Student: The target is an antirestriction protein from Methylomonas, and the site is a mostly helical surface bordered by loops and a strand.

Target sequence: MLENVDVPAVSSSLVADGNRLDFLPKYFGGIELMVTGEMLVYQTAETLCPDYKGGYWLFHELSNGGFYMAPDSDEPMRISVDGNWFDGVMSSDAAGIVITLFAVNRLIHTMHGRRNVDALIDRYHWLRAFAAEHADARLILAAID

Starting minibinder, 63 residues: MTKLEYYLKEIKEFIEEYKIQNANELSEEEIEEFVENVRTNTVYLLEPYLSEEEIEKINKLFR

The two are predicted to dock like this:
Amino acid sequence: MLENVDVPAVSSSLVADGNRLDFLPKYFGGIELMVTGEMLVYQTAETLCPDYKGGYWLFHELSNGGFYMAPDSDEPMRISVDGNWFDGVMSSDAAGIVITLFAVNRLIHTMHGRRNVDALIDRYHWLRAFAAEHADARLILAAID
Amino acid sequence: MTKLEYYLKEIKEFIEEYKIQNANELSEEEIEEFVENVRTNTVYLLEPYLSEEEIEKINKLFR
Repeated sequence: MLENVDVPAVSSSLVADGNRLDFLPKYFGGIELMVTGEMLVYQTAETLCPDYKGGYWLFHELSNGGFYMAPDSDEPMRISVDGNWFDGVMSSDAAGIVITLFAVNRLIHTMHGRRNVDALIDRYHWLRAFAAEHADARLILAAID
Repeated sequence: MTKLEYYLKEIKEFIEEYKIQNANELSEEEIEEFVENVRTNTVYLLEPYLSEEEIEKINKLFR
């Protein structure tokens, strides 16, 4: 009998609407981190997505401890990152990963020395690990390069 | 106190502290823009969960 040694892939789980109040403080941290973090996600979406018009966002938990937020849309999103010479179209899920990585990175740098950001640093790296194995990893990694 | 009421109380308290801590470094306009962004984001977070009455309660909380 051949036995496989399972190496669990990082999975994502959608946060139910009734649990949304718990998501932001759990992953961003205390009140200042969560208020600022959420604001940075939406501002990053406005900056990177020329066609972004607001709307409802889905919250995702990762089995490795990461997280991300993504627009609730079945339509592809155009992402433009001038600093990386990237201009491309990806699913709203992949776009959410890109947006969250940029927003969390900005939050870490903004709050360094003001709040403990060690957990956010870990969560950034856990999301990046998930992104590297995502079906759209080529687009995501090119956007955040 | 419901989970929502506690959440809104925490945000309101944070906004008041933000105003105090930044009164000498930011203009009234910059502070007001921050407060409006917090209000808007709170509504976005909760909108499908909330009735119109609850949304109006949030809007009044920041006045």

How do the two fit together?

Tutor: All structures and binding effects here are predicted computationally rather than measured. On binder helix 1, K3 forms a salt bridge with target D22 and touches L21, Y7 lies against target L21 and M34, and F14 covers target I31, E32 and V35. Helix 2 meets target V35 and M39, with its N41 against target E38 and Y42 and its L45 against target L24 and F59. The following loop reaches target G18 and Y56.

Student: Taking this as the parent sequence, what does K3→L/L46→E do?

Tutor: It is predicted to destabilize the complex severely, leaving no reliable binding pose. Leucine at binder position 3 cannot form the salt bridge to target D22, while position 46 on helix 2 becomes charged where it had grazed the nonpolar target L21. Either change could be responsible.

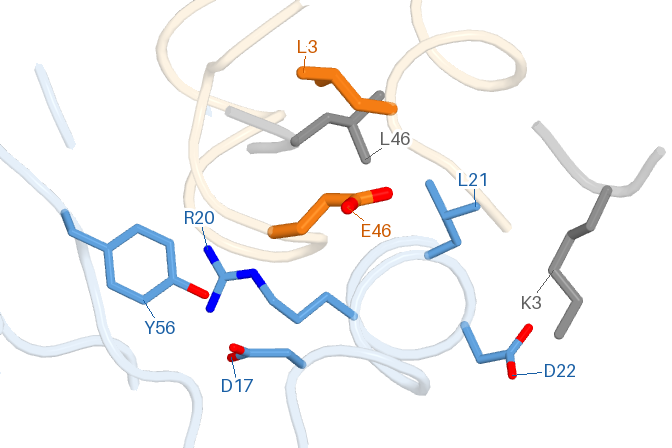
K3→L/L46→E is overlaid on the parent pose near target R20, L21 and D22, with old side chains gray, new ones orange and target residues blue. These views use one predicted model apiece and draw its polar contacts as dashes; the discussion ignores those that don't recur across predictions.

Student: What about Y44→R on helix 2?

Tutor: The modelled interaction gets stronger, and this design becomes the parent sequence. The tyrosine only brushes the target, whereas arginine lies against target Y42 and hydrogen-bonds to the backbone of G55. Its reach and hydrogen-bond donors probably help. Elsewhere, binder P48 gains contact with target D17, and binder V38 loses target V35.

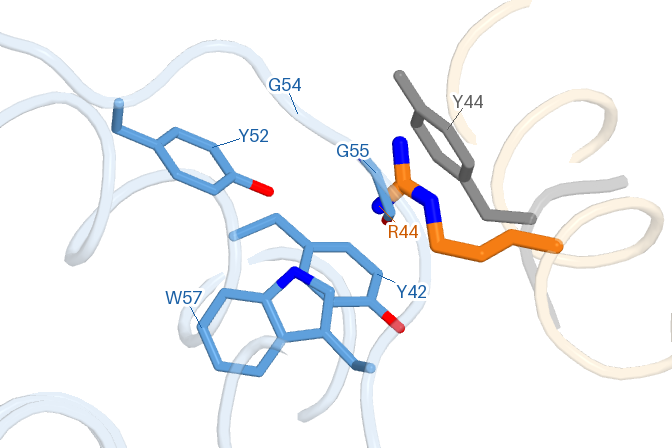
Y44→R is shown with target Y42, G55 and W57.

Student: How does K3→R/N41→L fare?

Tutor: The modelled interaction gets much weaker, and the binder cannot be placed with confidence. Arginine keeps the positive charge that pairs with target D22, while leucine removes a polar amide beside target E38 and Y42. The latter is the bigger chemical change, but this design cannot separate them.

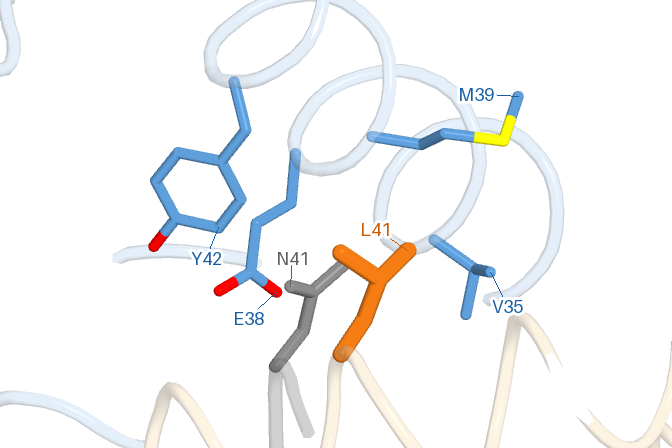
N41→L is shown among target V35, E38, M39 and Y42.

Student: And I11→A/Y49→H?

Tutor: That pair is predicted to destabilize the complex greatly, with no dependable pose. In the parent sequence, I11 on helix 1 touches target I31, and Y49 in the loop rests on target D17, G18 and L21. Both replacements are smaller, so lost packing is a plausible cause.

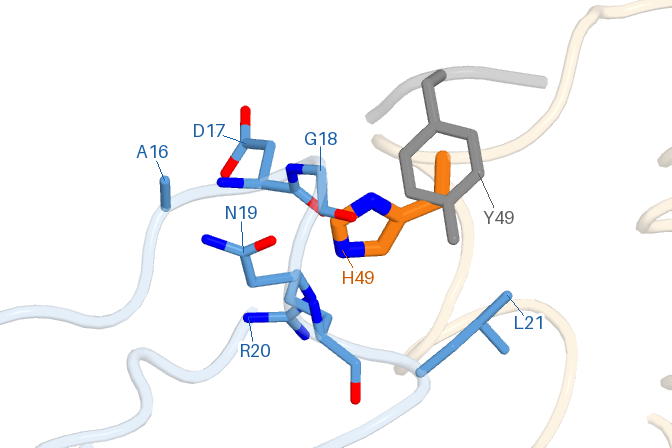
Y49→H is overlaid on the parent pose beside target D17, G18 and L21.

Student: What happens with R44→P?

Tutor: The modelled interaction becomes far weaker, and no convincing arrangement emerges. Proline cannot reproduce arginine's reach to target Y42 and G55. It also lacks the backbone NH that a helix uses for hydrogen bonding, so it may distort helix 2.

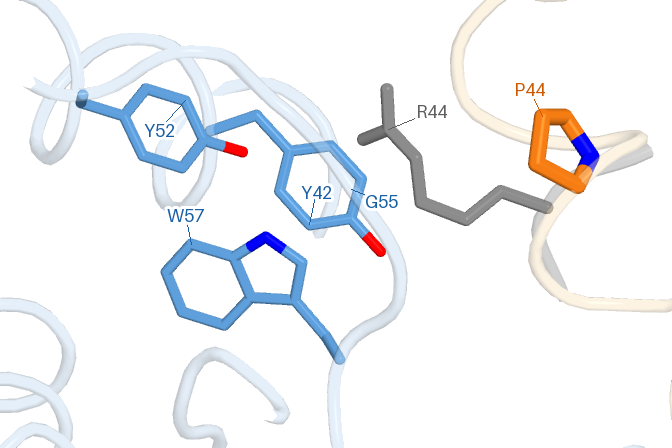
R44→P is overlaid on the parent pose near target Y42 and G55.

Student: What does K3→E do?

Tutor: It is predicted to destabilize the complex. Glutamate still touches target L21, but the salt bridge with target D22 gives way to two neighboring negative charges, which probably repel. Binder R44 also loses its hydrogen bond to target G55.

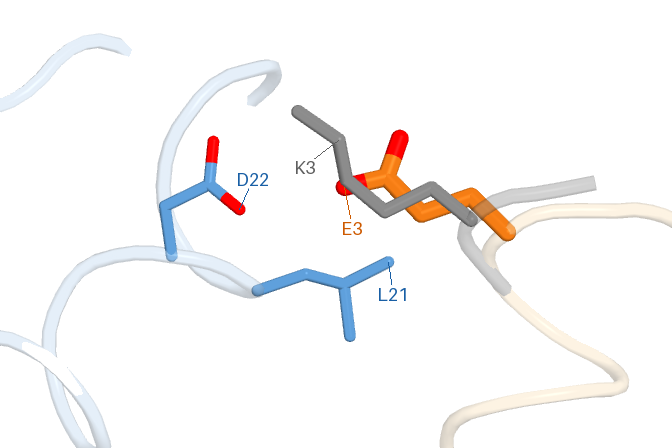
K3→E is shown beside target L21 and D22.

Student: How about N41→L/L45→M, both on helix 2?

Tutor: The modelled interaction weakens sharply, leaving the pose uncertain. Binder L45 normally fits against target R20, L24 and F59, and the longer methionine may fit differently. N41→L appears again, which raises suspicion about losing the amide near target E38 without isolating its effect.

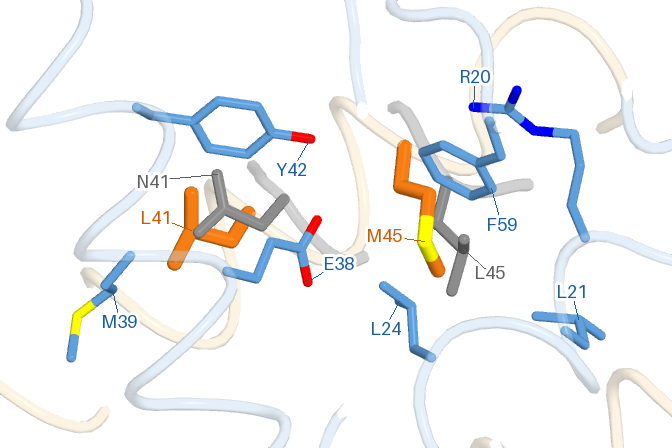
N41→L/L45→M is shown with target L24, E38, Y42 and F59.

Student: And R44→Y/L45→Y?

Tutor: This design is predicted to destabilize the complex heavily and has no trustworthy pose. Restoring tyrosine at binder position 44 gives up arginine's contacts with target Y42 and G55. The starting design accommodates that tyrosine, though, so a bulky ring at position 45 may add crowding near target F59.

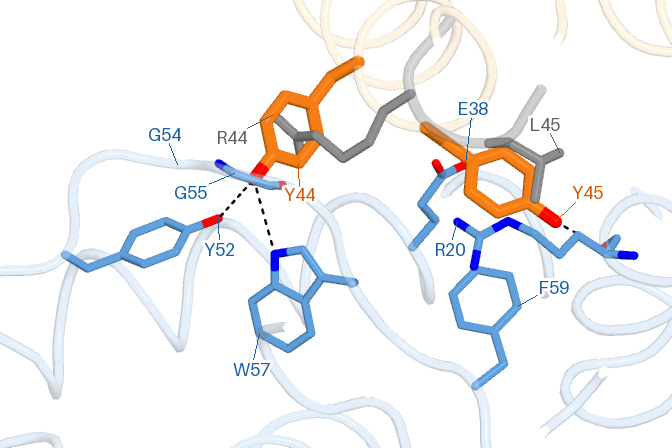
R44→Y/L45→Y is shown with target R20, E38, G55 and F59.

Student: What comes of E10→Q/L45→D?

Tutor: It is predicted to stabilize the complex, and both mutations enter the parent sequence. Position 10 on helix 1 only skims target I31 before and after. Binder D45 keeps a backbone hydrogen bond to target R20 and trades leucine's packing for a hydrogen bond to target Y42, despite the like charge of target E38 nearby. Binder Y7, I11 and V38 also gain contacts with target P25, M34 and M39, respectively. A short polar residue may let the helices settle better, though neither mutation is tested alone.

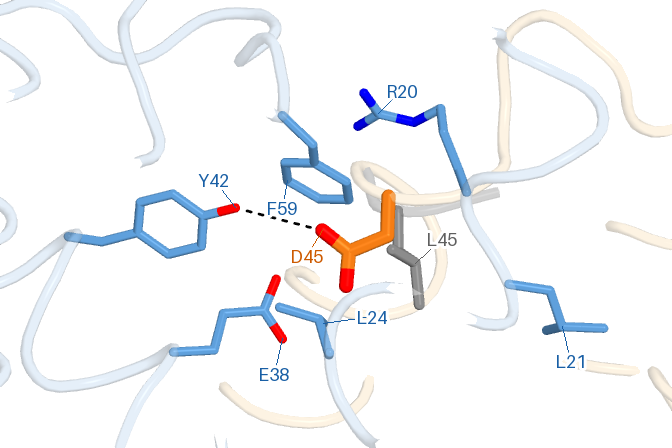
L45→D is shown among target R20, E38, Y42 and F59.

Student: What about R44→K/D45→E?

Tutor: The modelled interaction gets much weaker, although both charges are conserved. Binder K44 still touches target Y42. E45 reaches target L24 and F59, but loses the hydrogen bond to Y42 and presses against the negative E38. Binder Y7 loses target P25, while Y49 gains a hydrogen bond to the backbone of target D17. Extra length at position 45 may be costly, but the lysine could contribute too.

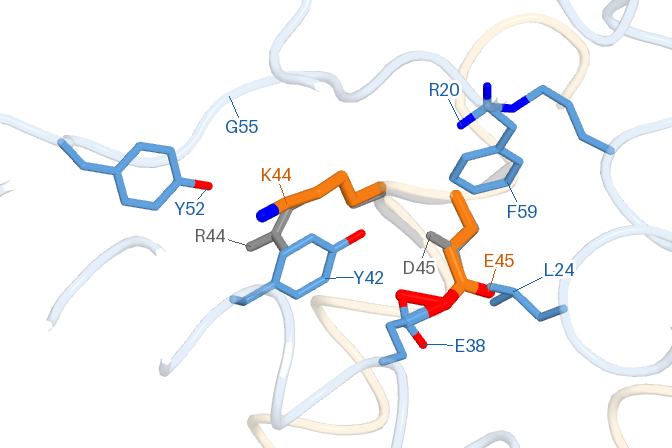
R44→K/D45→E is shown with target L24, E38, Y42 and F59.

Student: How does E47→K/Y49→I in the binder's loop do?

Tutor: The modelled interaction gets stronger, so both mutations are carried forward. Position 47 has no persistent target contact with either side chain, and I49 only grazes target D17 and G18, where tyrosine rested against D17. These contacts do not explain the gain.

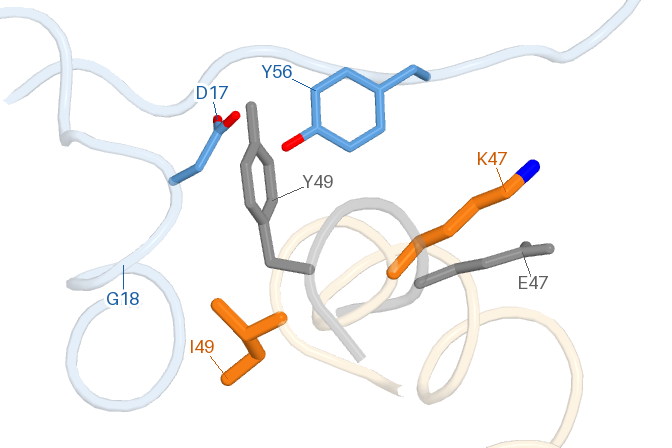
E47→K/Y49→I is shown near target D17, G18 and Y56.

Student: And L4→F/Y7→R on helix 1?

Tutor: The predicted stability is about the same, and the parent sequence stays. Binder R7 keeps tyrosine's contacts with target L21, P25 and M34 and adds a hydrogen bond to the L21 backbone, but F4 touches L21 less than leucine does. Binder D45 gains target F59, while I11 loses target M34. The gains and losses may cancel.

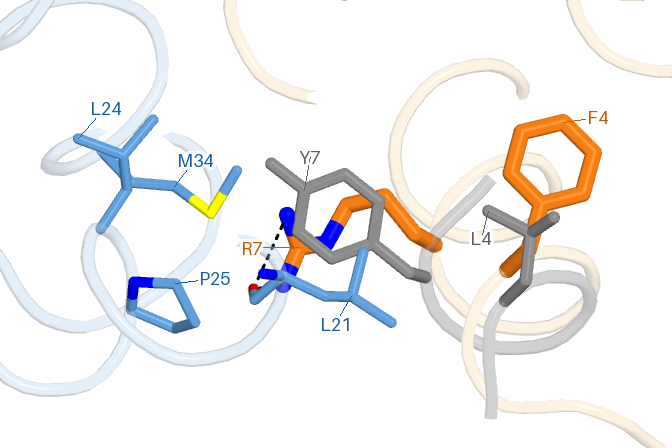
L4→F/Y7→R is shown with target L21, P25 and M34.

Student: What does Y7→M/V38→G give?

Tutor: It is predicted to destabilize the complex greatly, with no settled placement. Methionine replaces the binder ring that covers target L21, P25 and M34. Binder V38 makes only light contact with target V35 and M39, but glycine tends to loosen helices, so both packing and helix 2 may suffer.

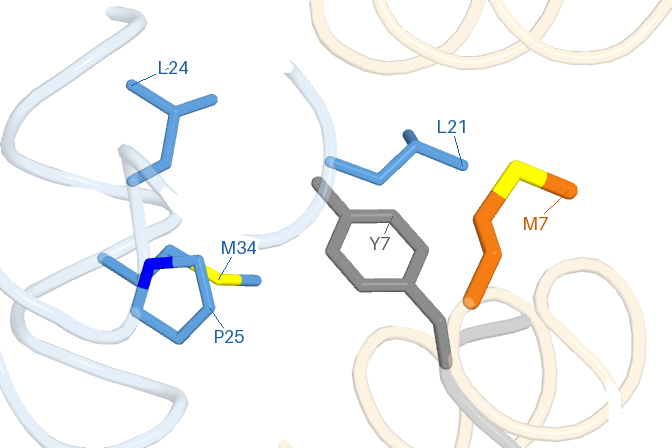
Y7→M is shown beside target L21, L24, P25 and M34.

Student: What about Y7→W/F14→N?

Tutor: The modelled interaction is far weaker, and the pose is unresolved. Tryptophan may be too bulky at binder position 7, while asparagine removes the aromatic cover over target I31, E32 and V35. Their separate effects are unknown.

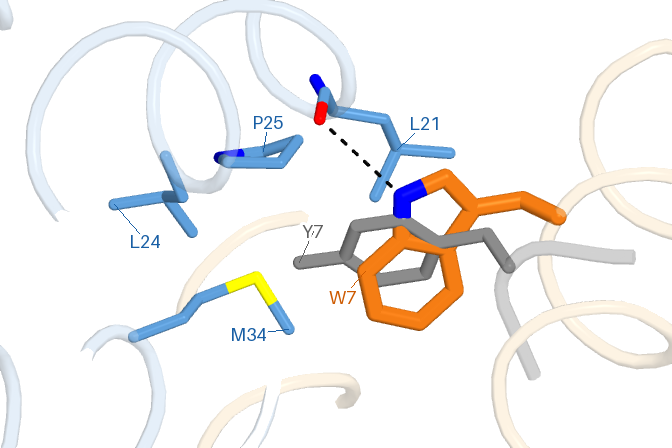
Y7→W is shown with target L21, P25 and M34.

Student: And F14→L/N41→L?

Tutor: Together they are predicted to destabilize the complex strongly. Binder L14 keeps target I31 and E32 but loses V35, while L41 adds target V35 and M39 to its contacts with E38 and Y42. Along helix 1, K3, Y7 and I11 lose their packing against target L21, P25 and M34, respectively. This suggests that local gains can come with a poorer fit of the whole binder.

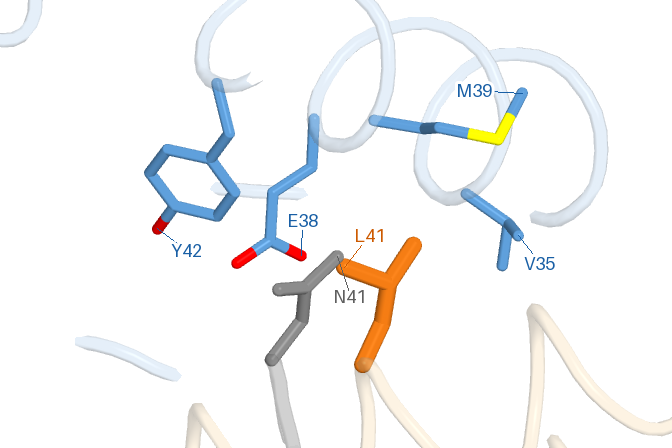
N41→L is shown against target V35, E38, M39 and Y42.

Student: What happens with D45→K?

Tutor: The modelled interaction gets weaker. Lysine keeps the backbone hydrogen bond to target R20, touches target L24 and replaces the like-charge pairing with a salt bridge to target E38. However, it loses the hydrogen bond to target Y42. Compact size and hydrogen-bond geometry seem to matter more here than complementary charge.

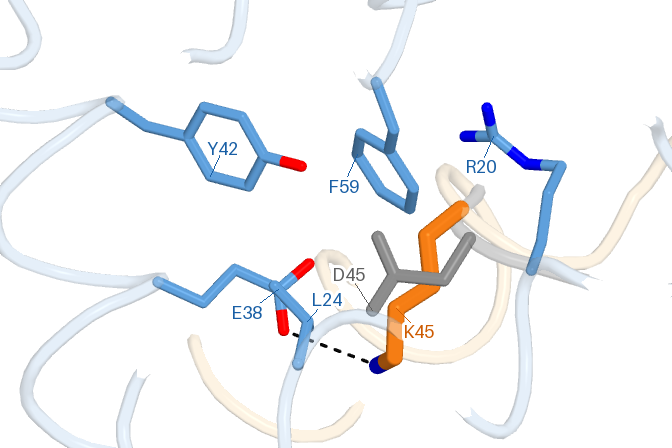
D45→K is shown with target R20, L24, E38 and Y42.

Student: How does F14→Y/P48→R fare?

Tutor: It is predicted to stabilize the complex, and both mutations are kept. Binder Y14 preserves the ring's contacts with target I31, E32 and V35. In the loop, R48 still touches target Y56 and exchanges proline's contact with target D17 for a salt bridge to D72. Binder F34, R44 and D45 gain packing against target V35, G55 and F59, respectively. The salt bridge is a plausible contributor, although the tyrosine may help as well.

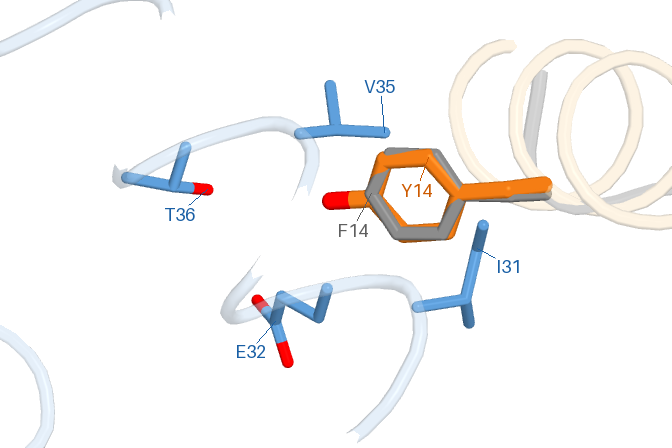
F14→Y is shown beside target I31, E32, V35 and T36.

Student: Which design is best overall?

Tutor: That last one, whose modelled interaction is much stronger than the starting design's, with a confidently predicted interface. It carries E10→Q/F14→Y/Y44→R/L45→D/E47→K/P48→R/Y49→I.

Final sequence: MTKLEYYLKQIKEYIEEYKIQNANELSEEEIEEFVENVRTNTVRDLKRILSEEEIEKINKLFR

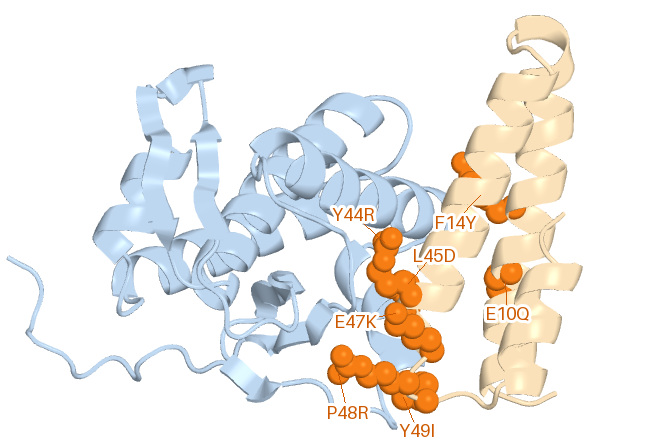
The whole final complex is shown with the target pale blue, the binder pale orange and side chains that differ from the start as orange spheres.

Student: So what does this target want from a binder?

Tutor: On helix 1, the predictions favor lysine over glutamate at position 3, beside target D22. Position 7 suits a side chain that spans target L21, P25 and M34, as tyrosine does and arginine can. The favored designs also keep isoleucine at 11 and an aromatic ring at 14, over the target patch from I31 to V35.

On helix 2, they favor asparagine at 41 against target E38 and Y42, arginine at 44 reaching target Y42 and G55, and a compact residue at 45, with aspartate hydrogen-bonding to target Y42 in the best design. The favored loop is positive, with K47 and R48 by target Y56 and R48 paired with target D72.

The predictions argue against proline at 44 and lysine at 45. With less certainty, because the evidence comes from paired mutations, they also disfavor leucine at 41, glycine at 38, smaller residues at 11 and 14, and other long or bulky side chains at 45.